The target was aminoalkylphosphonic acid N-acetyltransferase from Roseomonas sp. TAS13, possibly a single domain of it.

Target sequence: MIKRQGQVLGVMAMNQSPMLHRPTPDARITSLVVDEGARGRGIGRRLVDAALDTARGWGCGRLELTTRLGRDDAHAFYRALGFENSSIRFHRVLS

Starting binder sequence: DKKKKFKVNITEDEDEDGEDIYSVTVVFNGVHFFLILPYSKKKAAKIVEKIEKKLEESLSKYDDEDKIIELLKELLEELN

In silico complex, binder last:
């Protein structure tokens, strides 16, 4: 690629947490970004597949995505990746 | 215990269009980062070096894992 944009095509970050009310931990994607110029090349699906494989290796019972929800284009993107918007999440900054 | 522990791995693959991509996995303190890079193997290795250097510098300065993750994301977005 002689004249690249220089941007990463996609990035994902994830971790896991034990769940008090479940026998297995939950895996969570804390960030998932796909470059707009790389859309339609399967980058998002590849990142989600990697997250699924990793979560399975951790013994997690489910994989969550916690990003800014409420945009129609973001919802369509996540639904195409196999996620469902099943709840609204609230947070409080601690001092 | 706050030890400097991270793992970086690189794998060569192709996207759906048959273009070369490089999958980089960074593991730091239970957080797993996955990056998809469109560069040559040599350039991808340089990016891995920058990630490792950034992690080393950040771990010497910061105790906040979320801050380190943000700095790493900023580095990845700035790679040209």

None of these binders was made or assayed, and every structure and binding effect below is a prediction.

## Design 1

With E19D, F33R and F34H in the starting binder, predicted affinity fell. Binder Phe34, in the third strand, had packed against target Met12, Met14 and Ala50. Histidine kept the backbone hydrogen bond to Met12 and traded Met14 for target Leu47, but a polar ring probably suited this greasy patch less well. Binder Arg33 still lay against target Ala13, and position 19 still only grazed target Arg41.

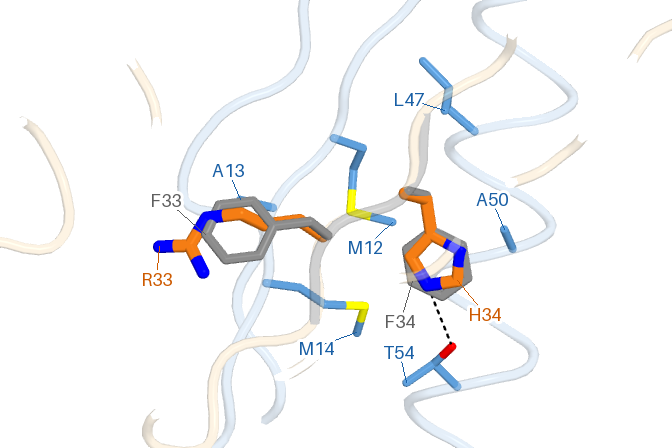
F34H and F33R near target Met12, Ala13, Met14 and Ala50, with old side chains gray, new ones orange and target residues blue. Only one of the repeated predictions is pictured each time, with dashes for its possible hydrogen bonds; the text counts only contacts that most of the models share.

## Design 2

E14V, V31T and H32N left predicted affinity about level with the start. Binder position 14 bonded to target Arg46 through its backbone, which valine could do as well as glutamate. Binder Asn32 likewise kept the backbone bond to target Met14 and still touched Trp58, though it lost histidine's contact with Thr54. Binder position 31 stayed marginal.

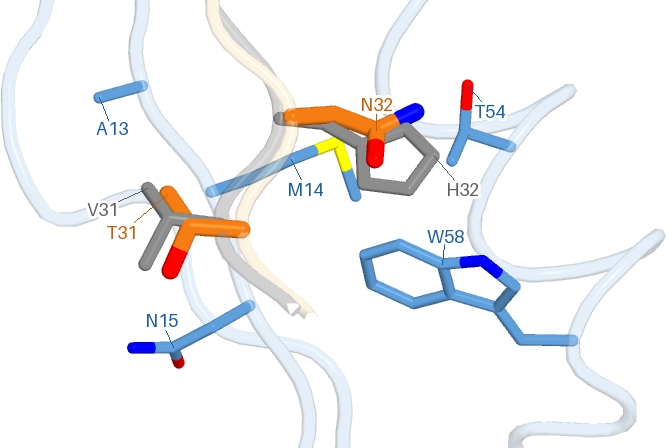
H32N and V31T beside target Met14, Asn15, Thr54 and Trp58.

## Design 3

The design carrying D13R, K73Q and E77D was predicted to bind worse than the start. Binder Asp13, in the first strand, had formed a salt bridge with target Arg46, whereas arginine found no stable partner. The bridge from binder Asp15 to target Arg41 went too, suggesting that positive charge unsettled this arginine-rich area. Binder helix positions 73 and 77 had no lasting target contact before or after.

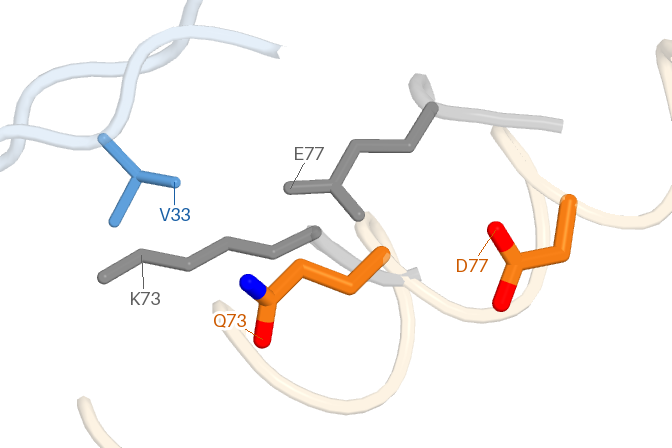
K73Q and E77D near target Val33, with the old binder laid onto the new pose.

## Design 4

L35T, Y39I and L79S lowered predicted affinity. Binder Tyr39, in the loop after the third strand, had rested on target Gly6 and hydrogen-bonded to its backbone. Isoleucine, with no polar side-chain group, barely reached it. Binder Thr35 brushed target Gly10 and Val11 as leucine had, and Ser79 lost a faint touch on target Gln7. The missing tyrosine bond was a plausible cause, though it was not tested alone.

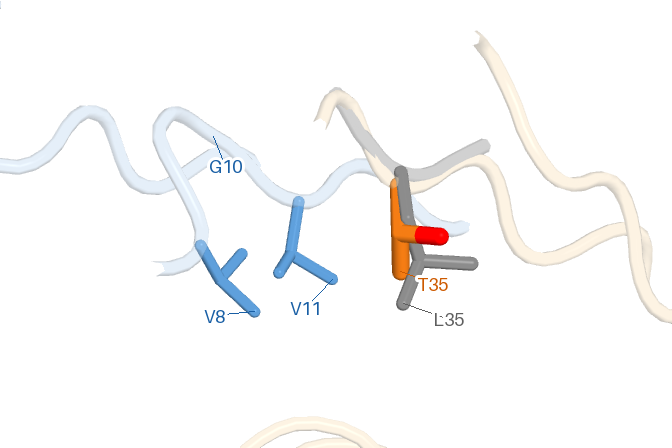
L35T beside target Val8, Gly10 and Val11.

## Design 5

After E14T, E19Y and I36G, the binder was far less likely to bind, by the model, and could not be placed reliably on the target. Binder Ile36 had paired its backbone with target Leu9 and Gly10 while packing among Leu9, Ile43, Arg46 and Leu47. Glycine has no side chain to fill that space and makes a strand more flexible, so it seemed a likelier cause than the other edits.

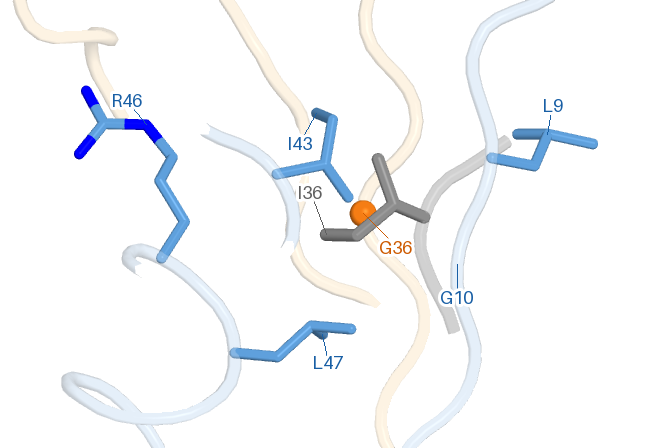
I36G at the site formed by target Leu9, Gly10, Ile43, Arg46 and Leu47.

## Design 6

Predicted affinity was lower with D15K, I36L and L76D. Binder Lys15 lost aspartate's salt bridge to target Arg41, as expected for like charges. Binder Leu36 kept the backbone pairing but no longer packed on target Leu9 or Ile43, so isoleucine's shape may have fitted better. Binder Asp76 gained a salt bridge to target Arg4 and a hydrogen bond to the Gln7 backbone, which apparently did not compensate.

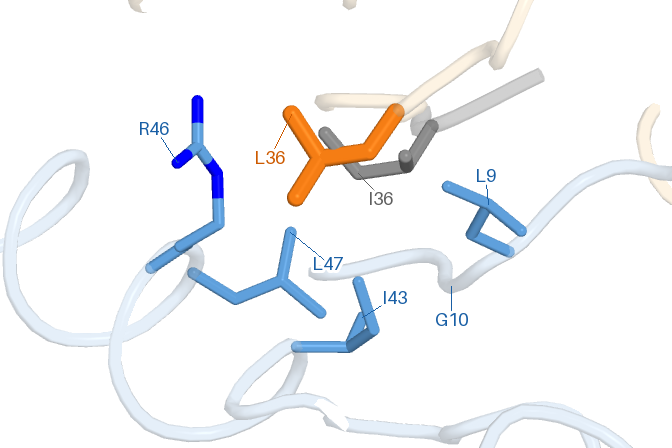
I36L among target Leu9, Ile43, Arg46 and Leu47.

## Design 7

D13L, L76F and L79I made little difference to predicted affinity. Binder Leu13 replaced the salt bridge to target Arg46 with packing, which the long arginine side chain allows. A neutral residue thus seemed acceptable where the positive one in design 3 had not. In the binder's second helix, Phe76 only skimmed target Gly6 and Val8, and Ile79 made no stable contact.

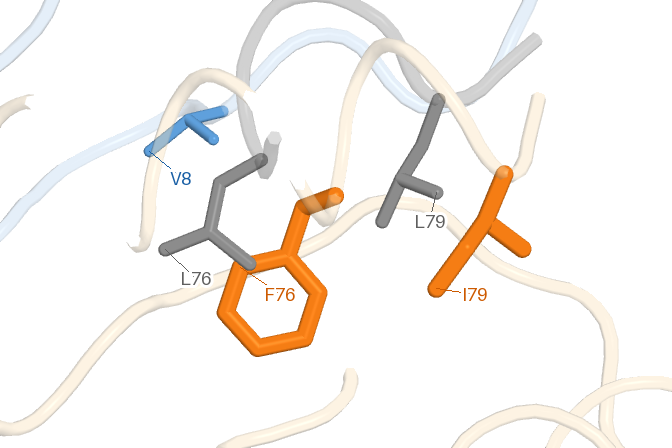
L76F and L79I near target Val8, with the old binder laid onto the new pose.

## Design 8

With E19Q, H32M and P38L, predicted affinity rose, and this design became the running best with all its edits carried forward. The pose shifted as the binder's third strand slid by one residue. Binder Phe33 took over the site at target Met14, Thr54 and Trp58, leaving Met32 at its edge, while Leu35 paired with target Met12 and Leu37 with Leu9 and Gly10. Binder Gly30 and Val31 added backbone bonds to target Gln16.

Binder Pro38 had packed on target Leu9, whereas Leu38 lay on Val8. Removing proline, which constrains the backbone, may have permitted the slide. Binder Gln19 made no lasting contact, and Asp15 lost its bridge to target Arg41.

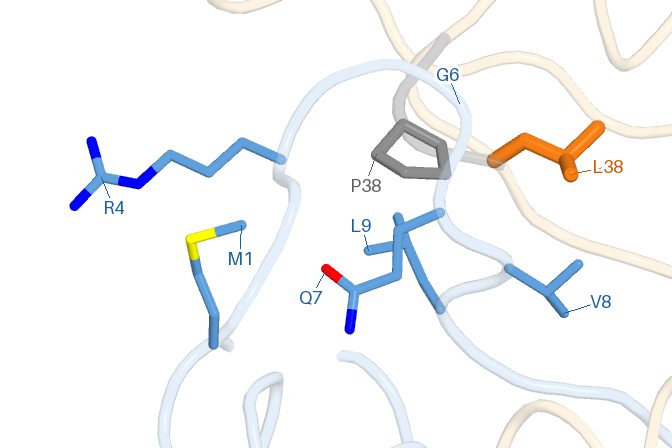
P38L beside target Gly6, Gln7, Val8 and Leu9.

## Design 9

Adding E16D, V31T and K73L to design 8 left predicted affinity essentially unchanged. Binder Glu16, in a loop, had only grazed the target. The shorter aspartate formed salt bridges with target Arg45 and Arg46 and a backbone bond with Arg41. Binder Thr31 kept valine's contacts with target Gln16, and Leu73 touched the target only lightly. Binder Ile21 and Leu37 stopped packing on Arg46, perhaps offsetting the gains.

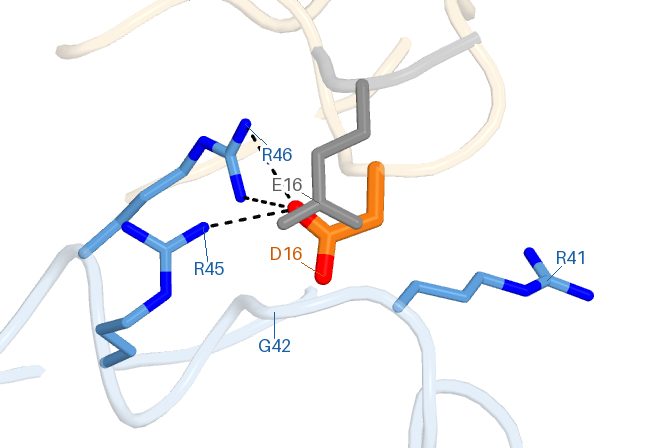
E16D among target Arg41, Gly42, Arg45 and Arg46.

## Design 10

F6P, F33Y and L75V were predicted to bind about as well as the running best. Binder Tyr33 reproduced phenylalanine's packing on target Met12, Met14, Thr54 and Trp58 and its backbone bond to Met14, so the site appeared to have room for a hydroxyl. Binder position 6 stayed clear of the target, and Val75 gave up only a faint touch on target Val8.

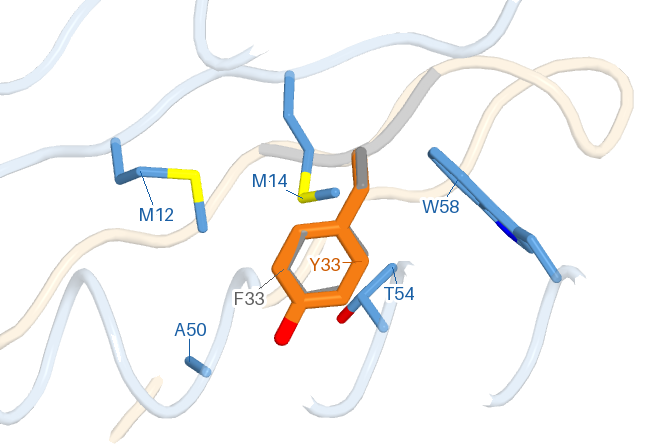
F33Y against target Met12, Met14, Thr54 and Trp58.

## Design 11

E14D, I21V and V31I gave a lower predicted affinity than design 8. Binder Ile21, in the second strand, had packed on target Leu9 and Arg46, but the smaller valine scarcely reached Arg46. Binder Ile31 kept the backbone bond to target Gln16 without valine's packing, and Asp14 still bonded to Arg46. Lost packing at 21 or 31 could have accounted for the drop.

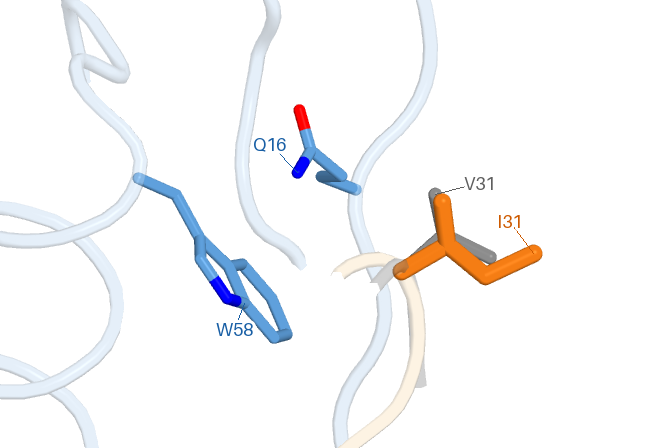
V31I near target Gln16 and Trp58.

## Design 12

Predicted affinity fell with V31T, L38P and L79V. Binder Pro38 packed on target Gly6 and Leu9 instead of Val8, and the strand slid back, with Met32 bonding to target Met14. The bonds to target Gln16 disappeared, probably through the slide, since Thr31 had kept its bond in design 9. Binder Val79 also lost leucine's packing on target Val8, Val33 and Asp35. Binder Asp15 regained its bridge to target Arg41, seemingly too little in return.

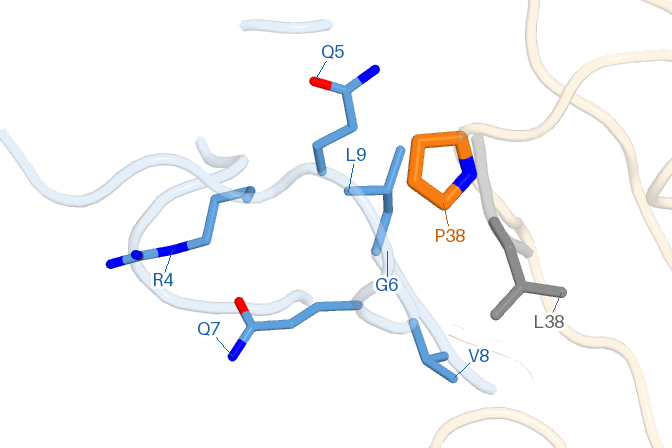
L38P beside target Gly6, Val8 and Leu9.

## Design 13

The binder with L35I, I36L and L37K was predicted to bind far worse, and no dependable pose emerged. In the running best, binder Leu35 packed on target Met12 and Leu47, Ile36 on Val8 and Val11, and Leu37 on Arg46 and Leu47. All lay in the paired strand. Lysine at 37 was the strongest suspect, as it would put positive charge in a hydrophobic site next to an arginine.

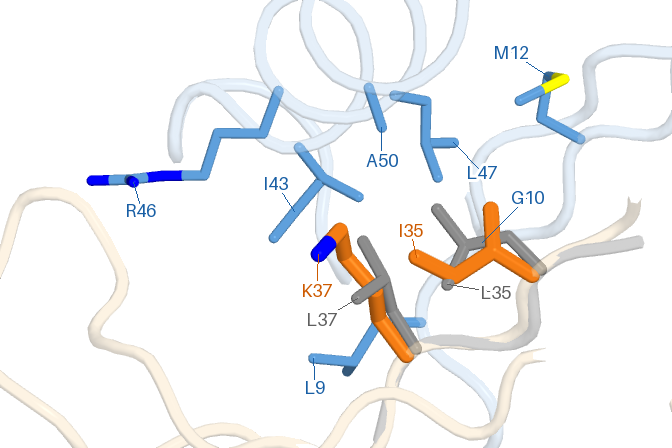
L37K and L35I near target Leu9, Met12, Arg46 and Leu47.

## Design 14

I36Y, S60E and L76V made the design less likely to bind, by the model. Binder Tyr36 kept isoleucine's contact with target Val11 but lost Val8. Binder Leu76 had packed on target Val11 and Val33, and the shorter valine reached neither, while position 60 stayed off the interface. Poorer coverage of these hydrophobic valines was a reasonable explanation.

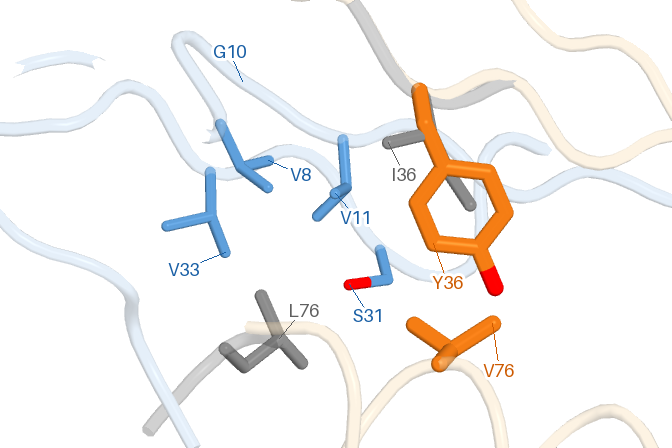
I36Y and L76V near target Val8, Val11 and Val33.

## Design 15

With L38P, K73L and L75V, predicted affinity was lower than in design 8. Proline again accompanied a shift in pose, packing on target Leu9 rather than Val8, and binder Gly30 and Val31 lost their bonds to target Gln16. Binder Leu73 gained packing on target Val8 as Val75 lost its light touch there. Renewed contacts from binder Asp15 and Glu16 to target Arg41 apparently fell short of replacing the losses.

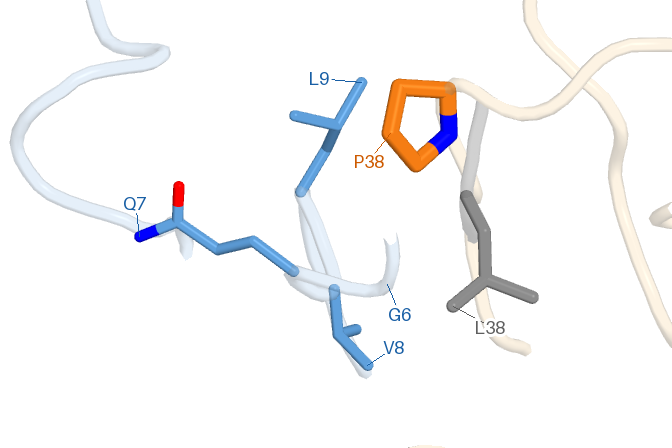
L38P next to target Gly6, Gln7, Val8 and Leu9.

## Design 16

E16D, F33Y and L38P raised predicted affinity above design 8, and all were carried forward in a new running best. With Pro38 on target Gly6 and Leu9, the strand returned to its original alignment. Binder Tyr33 now lay on target Ala13, and Met32 took the site it vacated among Met12, Met14, Thr54 and Trp58. Binder Asp16 bridged target Arg45 and Arg46 and bonded to the Arg41 backbone, while Asp15 bridged Arg41.

None of these edits had accompanied an improvement in designs 9, 10, 12 or 15. The gain therefore seemed to need a combination, perhaps an alignment in which both aspartates could form salt bridges.

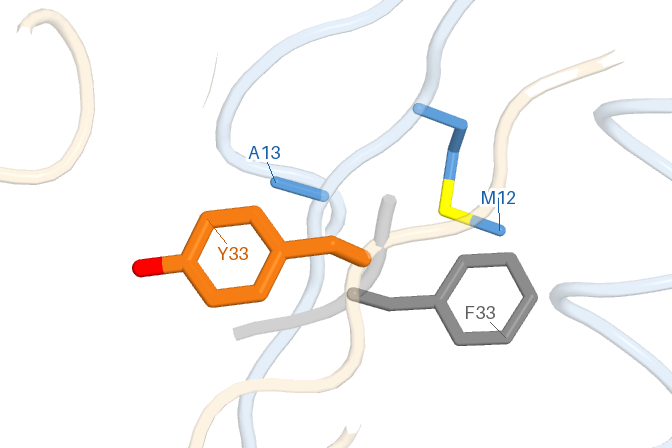
F33Y near target Met12 and Ala13, with the old binder laid onto the new pose.

## Design 17

Made from design 16, the binder with M32I, E65R and K73I was predicted to bind worse. Binder Ile32 kept the backbone bond to target Met14 but packed only on Trp58, suggesting that methionine's longer, flexible chain filled the site better. In the binder's second helix, Arg65 retained the contacts with target Ala13 and Thr30, and Ile73 still met Val8, although binder Leu35 and Glu77 no longer packed there.

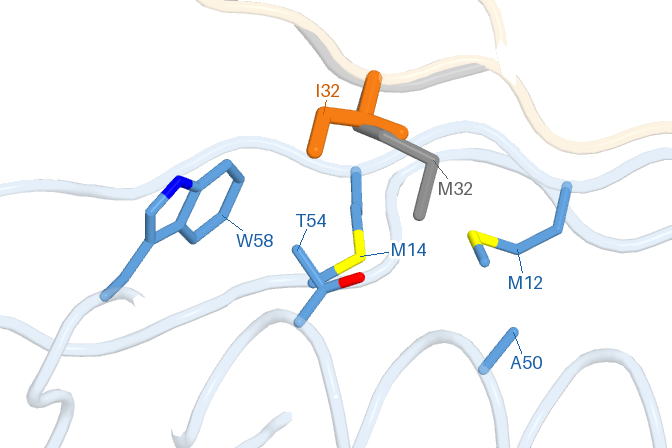
M32I among target Met12, Met14, Thr54 and Trp58.

## Design 18

Predicted affinity fell sharply with E14D, L37R and E65L. Binder Leu65 could not make glutamate's hydrogen bond to target Thr30 and barely reached Ala13. Binder Arg37 still packed on target Val8 and added a bond to the Gln7 backbone, but binder Pro38, Ile69 and Glu77 each lost packing, so its bulk and charge may have disturbed this face. Binder Asp14 kept its bond to target Arg46. The contacts only partly explained so large a drop.

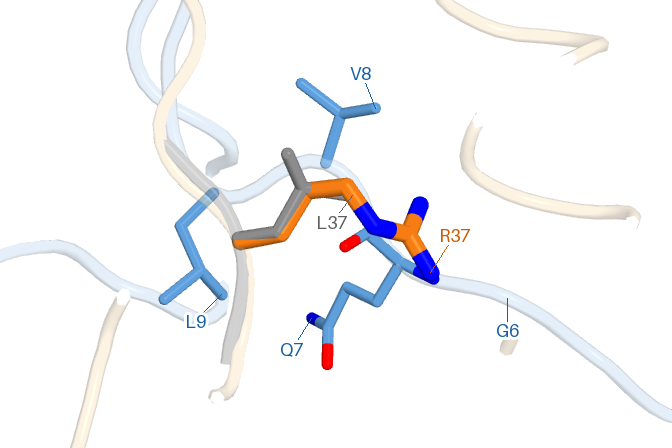
L37R beside target Gly6, Gln7, Val8 and Leu9.

## Design 19

D13L, D15W and N80Q gave a much lower predicted affinity. The salt bridges from binder Asp13 to target Arg46 and from Asp15 to Arg41 both vanished. Binder Trp15 packed on target Gly42, Ile43 and Arg46, the pose shifted, and binder Asp16 lost its hold on Arg41 and Arg45. Binder Gln80 left target Gly6. Since D13L had been tolerated in design 7, the bulky tryptophan or the combined loss of charge was the likelier cause.

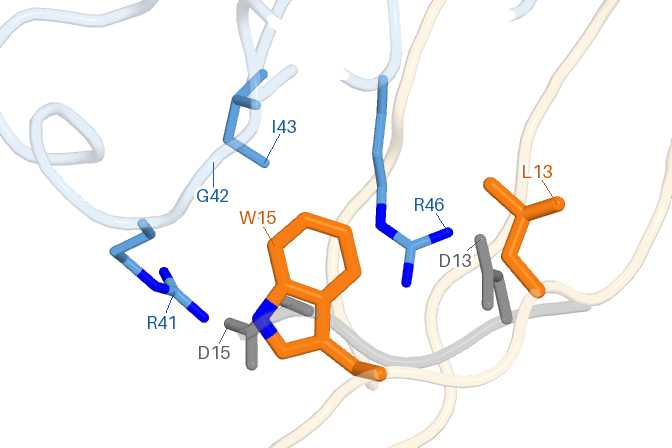
D15W and D13L near target Arg41, Gly42, Ile43 and Arg46.

## The best design and what the target wanted

Design 16 was the best overall, with a confidently modelled interface and a far higher predicted affinity than the start. It differed from the start by E16D, E19Q, H32M and F33Y.

Final binder sequence: DKKKKFKVNITEDEDDDGQDIYSVTVVFNGVMYFLILPYSKKKAAKIVEKIEKKLEESLSKYDDEDKIIELLKELLEELN

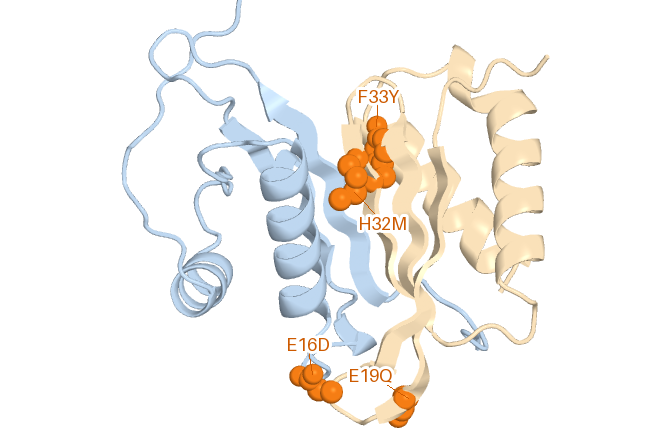
The final complex, with the target pale blue, the binder pale orange and side chains that differ from the start as orange spheres.

The predictions favored a binder strand paired backbone to backbone with target Leu9, Gly10, Met12 and Met14, with hydrophobic side chains facing the target's helix. In the final alignment these were Met32 against target Thr54 and Trp58, Phe34 against Leu47 and Ala50, and Ile36 against Leu9, Ile43 and Leu47. Proline at binder position 38 went with that alignment, and leucine with the shifted one.

They also favored acidic residues at binder positions 13, 15 and 16, facing target Arg41, Arg45 and Arg46, although leucine was once tolerated at 13. On the strand's other face, binder Leu35, Leu37 and Ile69 covered target Val8 and Val11, and a polar side chain at 65 bonded to target Thr30.

Though edits were never tested singly, the predictions argued against positive charge at binder positions 13, 15 or 37, tryptophan at 15, histidine at 34, glycine at 36, and shortening hydrophobic side chains that already packed against the target.